Tuning a Nanobody Against a Sel1 Repeat Protein

The target is a Sel1 repeat protein from Cardiobacterium hominis.

Target sequence: MGLLYTYGKNGVPHDDKKALEWFKKAAAQNEAFAQYNIAIAYGLGKGVPRDFDKQREWLEKSAAQNFAPAEKMLKELDGISKAYGNK

Starting nanobody, numbered sequentially along the chain: QVQLQESGGGLVQPGGSLRLSCIASGRTSSIYVVGWFRQVPGKERTFVSGIDWDEGYTYYVNSVKGRFTISRDRAKNTVYLQMNSLKPEDTAVYYCAAIDRYDWSSYWGQGTQVTVSS

Modelled complex:
Amino acid sequence: MGLLYTYGKNGVPHDDKKALEWFKKAAAQNEAFAQYNIAIAYGLGKGVPRDFDKQREWLEKSAAQNFAPAEKMLKELDGISKAYGNK
Amino acid sequence: QVQLQESGGGLVQPGGSLRLSCIASGRTSSIYVVGWFRQVPGKERTFVSGIDWDEGYTYYVNSVKGRFTISRDRAKNTVYLQMNSLKPEDTAVYYCAAIDRYDWSSYWGQGTQVTVSS
């Protein structure tokens, strides 16, 4: 049994839920990089329905640990929110 | 598509060191994140360490912080895991994995055995 079942490309089975599950396991250990990537998944709708409120929740967890990419993204989202009346 | 090949595993005494390498080939320009995972027989793979390909941000699970160092050399398409102060509980098959930046596909190597034993 040497078959790989879960990697994908356009035109073959593709499973963003599998990648998200890996980040969820690390995030449960309060791992800032994993929390950041869960937020990315919610912002893009990768493996979960798109949800900008959940994106912000996960970004805040990651940024609370001083993870620079999460801090930067929150600042960008706050700028967008100001421009569009809390969108 | 990305292909990954691990090397550098072996048998080492407690307190010893190993350096794992993961060489990427194929469409390596699409790599977003490379990580190391490990698996003990009968258990799920668990995350060990990761590195952002472009910016180089690193991350470690608590059990390896201070002992393991991840790094990458983009010119050689290679990620390294320097493992110091090895303990018997670090014994596992270590897998390299990459995530594509555009579609979040994951690619995996075949694994390399690390055994920490007297």

All structures and binding effects here are computed, not measured.

Problem: The starting nanobody is the baseline. Its Y57, in CDR2, packs against target F67 and P69. In CDR3, D103 rests on target H14 with a backbone hydrogen bond, and S106 has no steady partner. What does Y57F+D103E+S106M do to binding?

Solution: Nothing notable is predicted, so the baseline stays. The pose shifts and M106 settles against target A19 and W22, but F57 keeps only P69 and E103 loses H14. Gains and losses may cancel.

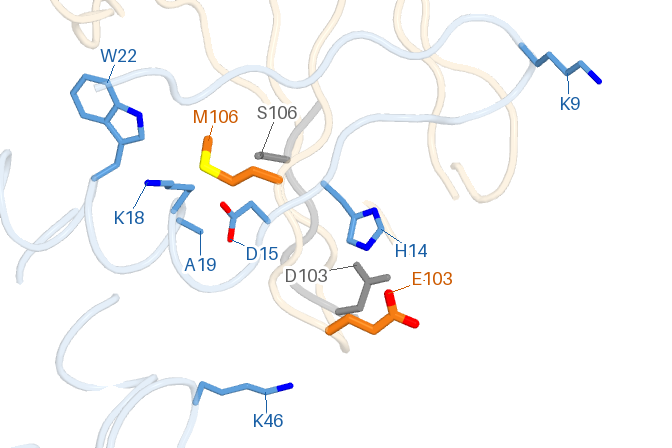
S106M and D103E near target H14, A19 and W22, with old side chains gray, new ones orange and target residues blue. Only one of the repeated predictions is pictured each time, with dashes for its possible hydrogen bonds; only those that persist from model to model count as bonds in the text.

Problem: Binder Y59, in CDR2, lies against target E31 and F33, while S106 lacks a stable contact. Is the effect of Y59R+S106D on affinity enhancing, neutral or detrimental?

Solution: Detrimental, by prediction, and the baseline stands. The mutant has no reliable pose, so its contacts cannot explain why. Both new charges may be poorly accommodated.

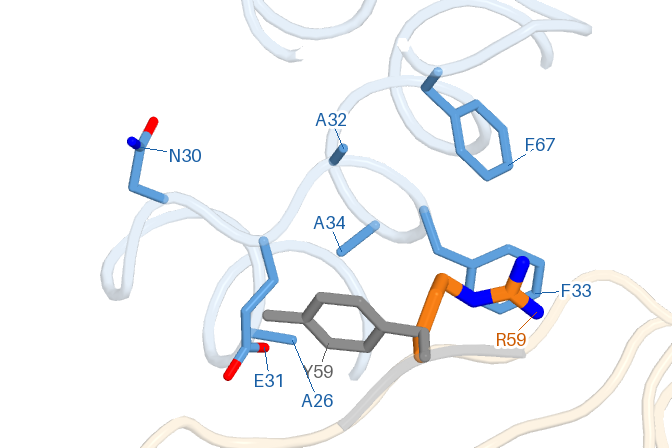
Y59R, overlaid on the baseline pose, near target E31 and F33.

Problem: Binder Y57 covers target F67 and P69, Y59 meets target E31 and F33, and Y102 in CDR3 makes a backbone hydrogen bond to target K46. How does Y57F+Y59G+Y102T affect the thermodynamic favourability of binding?

Solution: It goes up greatly in the prediction, and this mutant becomes the baseline. F57 and T102 keep their predecessors' contacts, while G59 hardly reaches the target. The pose shifts, and target E31 gains packing from binder F47 and a backbone hydrogen bond from binder Y60. Removing bulk at 59 may let the framework approach, though no replacement is tested alone.

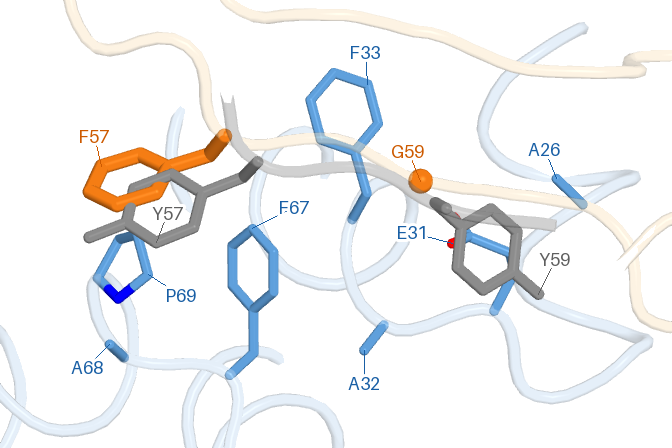
Y57F and Y59G near target E31, F33, F67 and P69.

Problem: In CDR3, I99 packs against target A19 and F23, D103 now only brushes target D16 and K46, and Y107 has no steady partner. Would I99Y+D103T+Y107L tighten or loosen the grip on the target?

Solution: It is predicted to loosen it greatly, so none is kept. No dependable pose emerges. Tyrosine may fit badly in a nonpolar spot that suits isoleucine, but the other replacements could contribute.

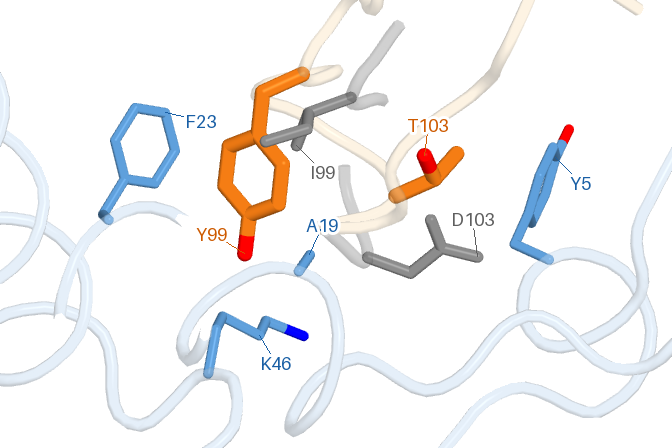
I99Y and D103T near target A19, F23 and K46.

Problem: Binder F57 sits on target F67 and P69, G59 grazes target E31 and F33, and I99 meets target A19 and F23. Is this binder improved by F57Y+G59V+I99T?

Solution: It appears not; predicted binding worsens sharply, and the baseline holds. The pose is uncertain. Valine may crowd the space that glycine opens, and threonine puts a hydroxyl where hydrophobic packing seems useful.

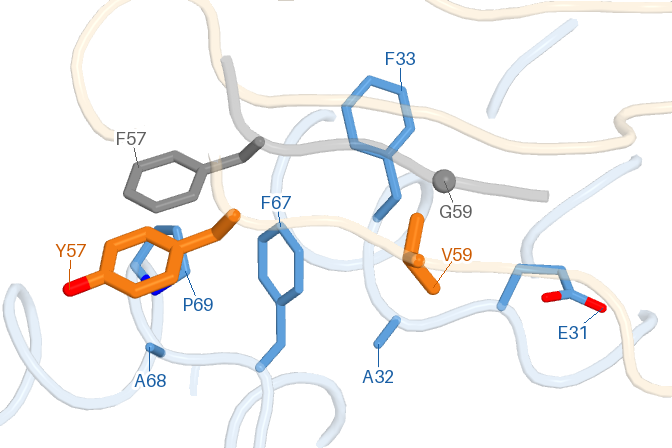
F57Y and G59V near target E31, F33, F67 and P69.

Problem: Binder Y32, in CDR1, both packs against and hydrogen-bonds to target N37. G50, in CDR2, scarcely touches target F33. Is Y32N+G50W likely to strengthen binding?

Solution: No, it is predicted to weaken it, and both are dropped. In a shifted pose, W50 packs against target F23 and F33, but the shorter N32 barely reaches target N37. The added aromatic contact may not repay that loss, or its bulk may itself displace the binder.

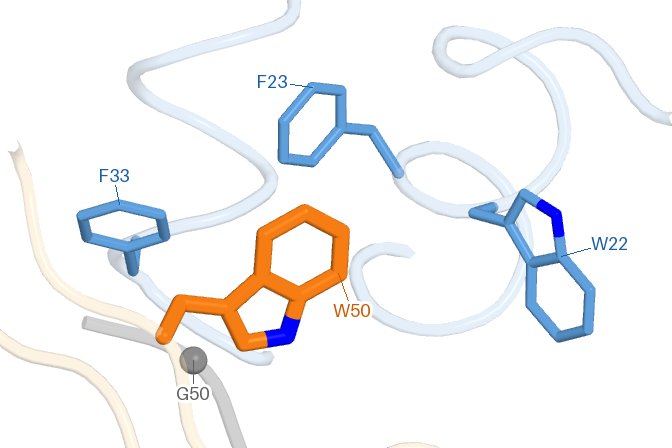
G50W near target W22, F23 and F33.

Problem: Binder W104, in CDR3, nestles among target F23, I40, A41 and K46. G59 skims target E31 and F33, and S106 skims target D15, A19 and W22. What does G59Y+W104Y+S106L do to binding?

Solution: It greatly weakens predicted binding, leaving the baseline unchanged. The mutant finds no convincing pose. Tyrosine may fill the mostly hydrophobic site less well than tryptophan, and bulk also returns at 59.

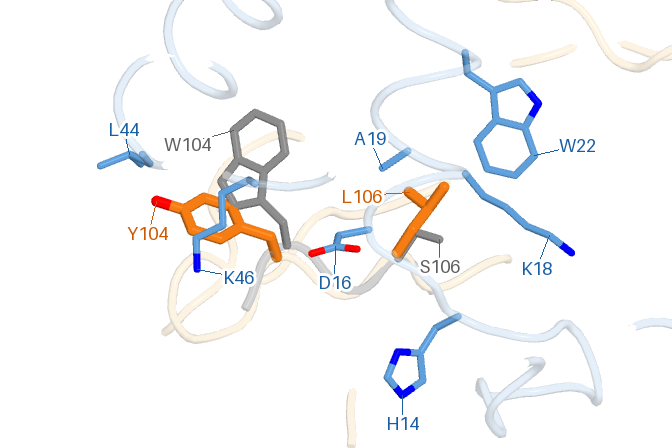
W104Y and S106L, overlaid on the baseline pose, near target A19, W22 and K46.

Problem: In CDR2, I51 barely meets target F33, and F57 lies on target F67 and P69. How would you classify the effect of I51V+F57Y on affinity?

Solution: Neutral, as computed, so the baseline stays. Both new residues keep the old contacts. Either ring seems to serve at 57, which suggests that the earlier large gain owes little to Y57F.

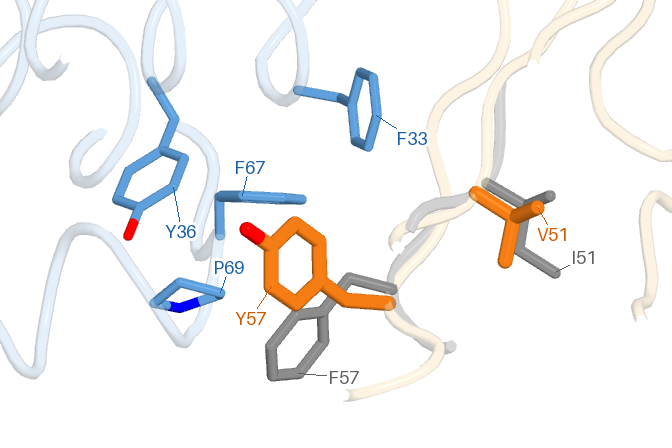
F57Y and I51V near target F33, F67 and P69.

Problem: Binder W104 packs against target F23, I40, A41 and K46, while S106 lightly touches target D15, A19 and W22. How does W104G+S106E affect the favourability of binding?

Solution: The prediction falls steeply, and neither is kept. No trustworthy pose remains. Glycine probably leaves the tryptophan's site empty, and glutamate may add an unwelcome charge near target D15.

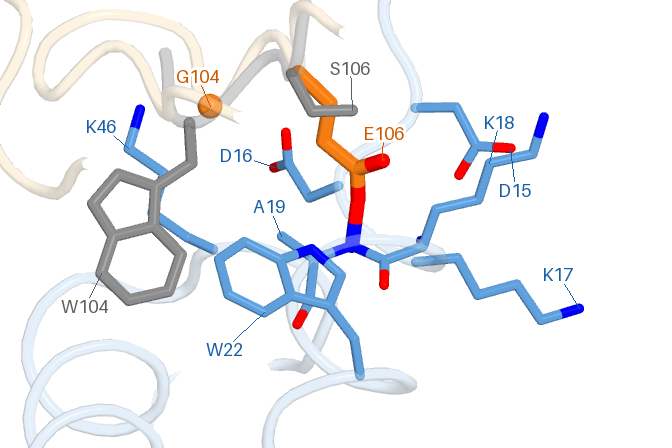
W104G and S106E near target D15, A19, W22 and K46.

Problem: Binder V33, in CDR1, packs against target F33, which I51 and D52 in CDR2 only graze. Would V33S+I51D+D52N tighten or loosen the grip?

Solution: Loosen it considerably, according to the prediction, so the baseline stands. The binder cannot be placed with confidence. Serine offers the target's ring little nonpolar surface, and aspartate at 51, a position that usually faces the nanobody's core, may disturb the fold.

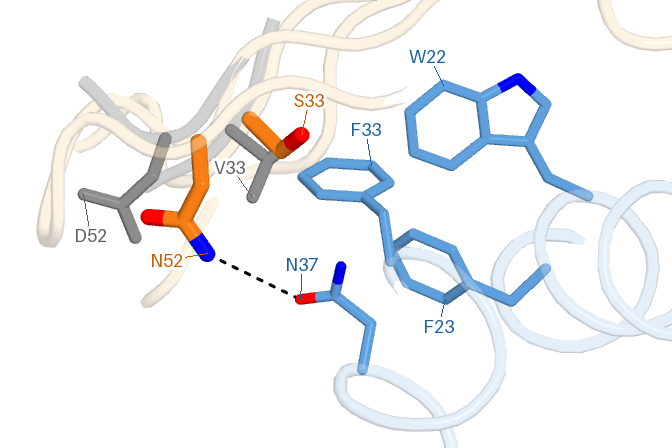
V33S and D52N near target F23, F33 and N37.

Problem: Binder V33 rests on target F33, G59 skims target E31 and F33, and W104 contacts target F23, I40, A41 and K46. Does V33N+G59Y+W104F improve this binder?

Solution: It appears not; computed binding is much worse, and all are discarded. With no reliable pose, the cause stays open: polarity at 33, crowding at 59 and a smaller ring at 104 are all plausible.

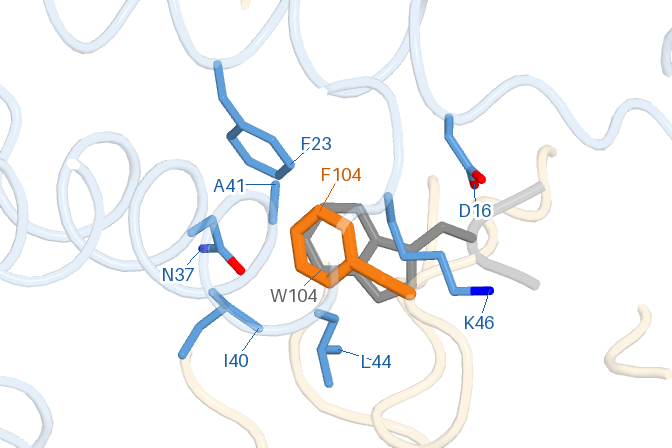
W104F near target F23, I40, A41 and K46.

Problem: Binder Y32 packs and hydrogen-bonds with target N37, and S105 in CDR3 has no stable contact. Is Y32F+S105A likely to strengthen binding?

Solution: No, weaker binding is expected, and the baseline holds. F32 hardly touches target N37. A105 brushes target D16 and binder Y107 picks up target H14, apparently without compensating. Since phenylalanine keeps the ring, the tyrosine hydroxyl probably matters, though S105A may share the cost.

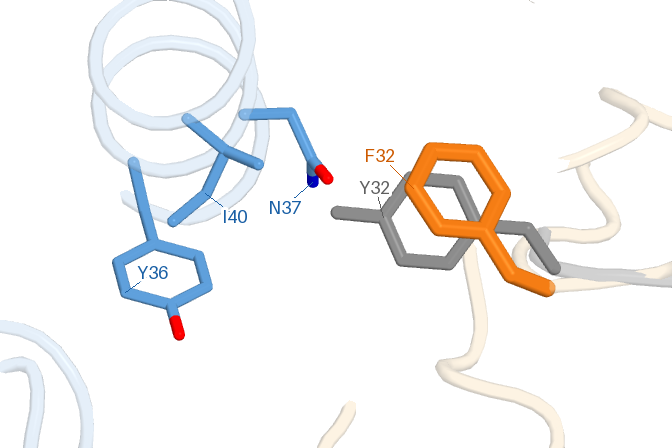
Y32F near target Y36, N37 and I40.

Problem: In CDR3, S106 grazes target D15, A19 and W22, and Y107 has no lasting partner. What does S106M+Y107D do to binding?

Solution: It greatly strengthens predicted binding, making this mutant the baseline. M106 packs against target A19 and W22, while D107 makes no steady contact. In the framework, E44 gains a salt bridge to target K17 and R45 packs against target W22. Methionine's flexible, nonpolar chain seems suited to this patch. Yet it makes the same contacts in the first mutant with no net gain, so the accompanying replacements probably matter.

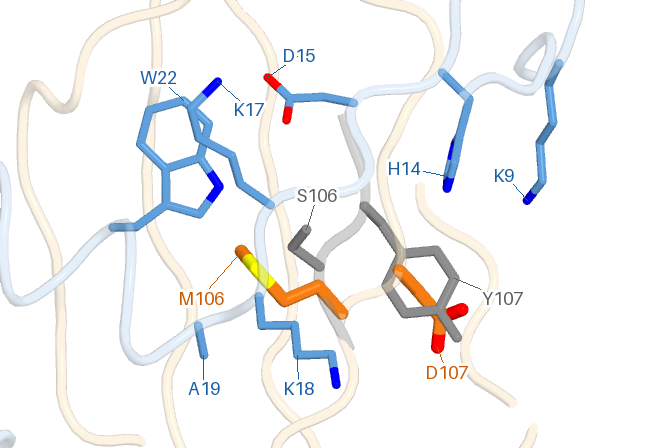
S106M and Y107D near target K17, A19 and W22.

Problem: Binder Y32 holds target N37 by packing and a hydrogen bond, and I51 barely reaches target F33. Is Y32D+I51Y enhancing, neutral or detrimental for affinity?

Solution: It is modelled as detrimental and is not kept. The pose shifts, D32 trades target N37 for a salt bridge with target K46, and Y51 remains marginal. Binder R101 takes over from T102 in bonding to target K46, W104 swaps target I40 for L20, and E44 loses target K17. The new charge pair seems not to repay the disruption.

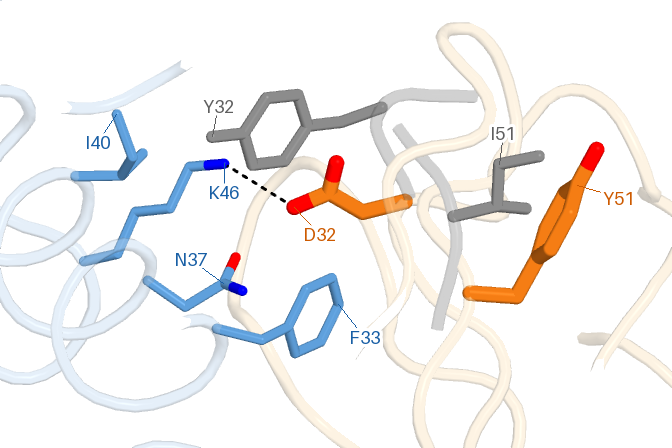
Y32D and I51Y near target F33, N37 and K46.

Problem: Binder I51 and D52 both make only glancing contact with target F33. How does I51M+D52Y affect the favourability of binding?

Solution: It is predicted to drop sharply, so the baseline remains. M51 adds little, but Y52 packs against target F33, Y36 and N37 and hydrogen-bonds to N37. The pose shifts, costing binder Y32 its packing on target N37 and E44 its bridge to target K17. The new ring may compete with Y32 for the same surface.

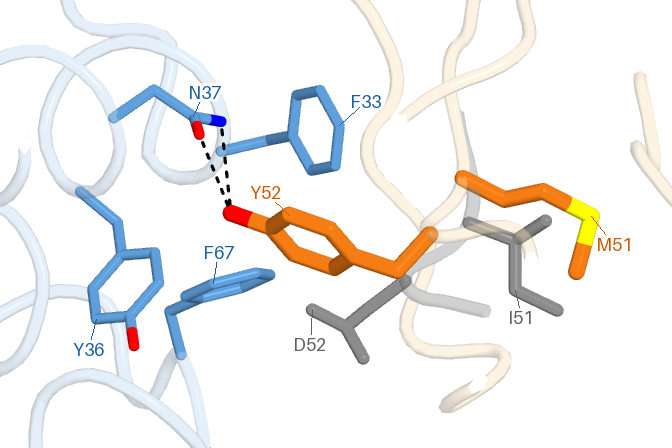
D52Y and I51M near target F33, Y36 and N37.

Problem: Binder F57 now spans target F33, F67 and P69, and R101 in CDR3 just touches target K46. Would F57L+R101K tighten or loosen the grip?

Solution: Loosen it, in the model, so neither is adopted. Binder K101 and W104 gain backbone hydrogen bonds to target K46 and A19 respectively, but L57 loses target F67 and E44 loses target K17. Leucine probably covers this ring-rich patch less well than an aromatic residue.

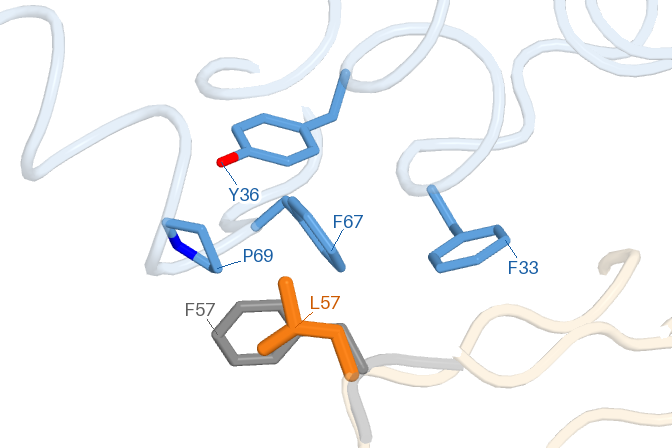
F57L near target F33, F67 and P69.

The best design carries Y57F+Y59G+Y102T+S106M+Y107D. It is predicted to bind far better than the starting nanobody, with a confidently modelled interface.

Final sequence: QVQLQESGGGLVQPGGSLRLSCIASGRTSSIYVVGWFRQVPGKERTFVSGIDWDEGFTGYVNSVKGRFTISRDRAKNTVYLQMNSLKPEDTAVYYCAAIDRTDWSMDWGQGTQVTVSS

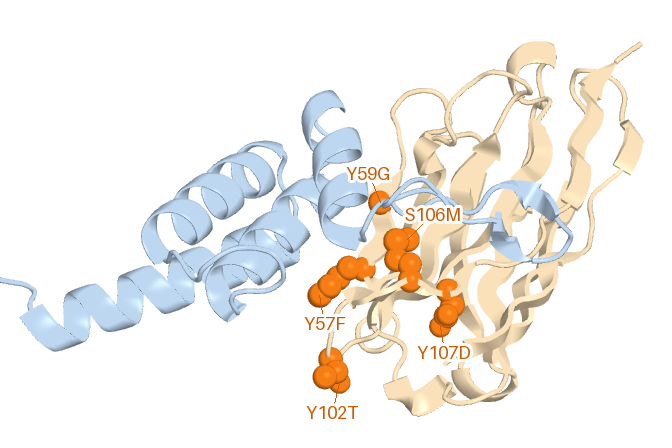
The final complex, with the target pale blue, the binder pale orange and side chains that differ from the start as orange spheres.

For this target, the predictions favor nonpolar cover over its helices: binder W104 among target A19, F23, N37, I40, A41 and K46, I99 on target A19 and F23, M106 on target A19 and W22, and V33 on target F33. They favor an aromatic ring at binder 57 for target F67 and P69, tyrosine at 32 for target N37, and glycine at 59, which seems to let binder F47 and Y60 reach target E31. The framework also contributes, with F37, R45 and W108 around target W22 and acidic E44 bridging target K17 and K25. Threonine suffices at binder 102, whose bond to target K46 involves backbone.

The predictions disfavor mutants that shrink binder W104, replace Y32 or I99, put polar residues at 33 or acidic ones at 106, or add bulk at 50, 52 or 59. These replacements all come in combinations, so their individual effects are inferred. New contacts appear to help only when the established ones survive.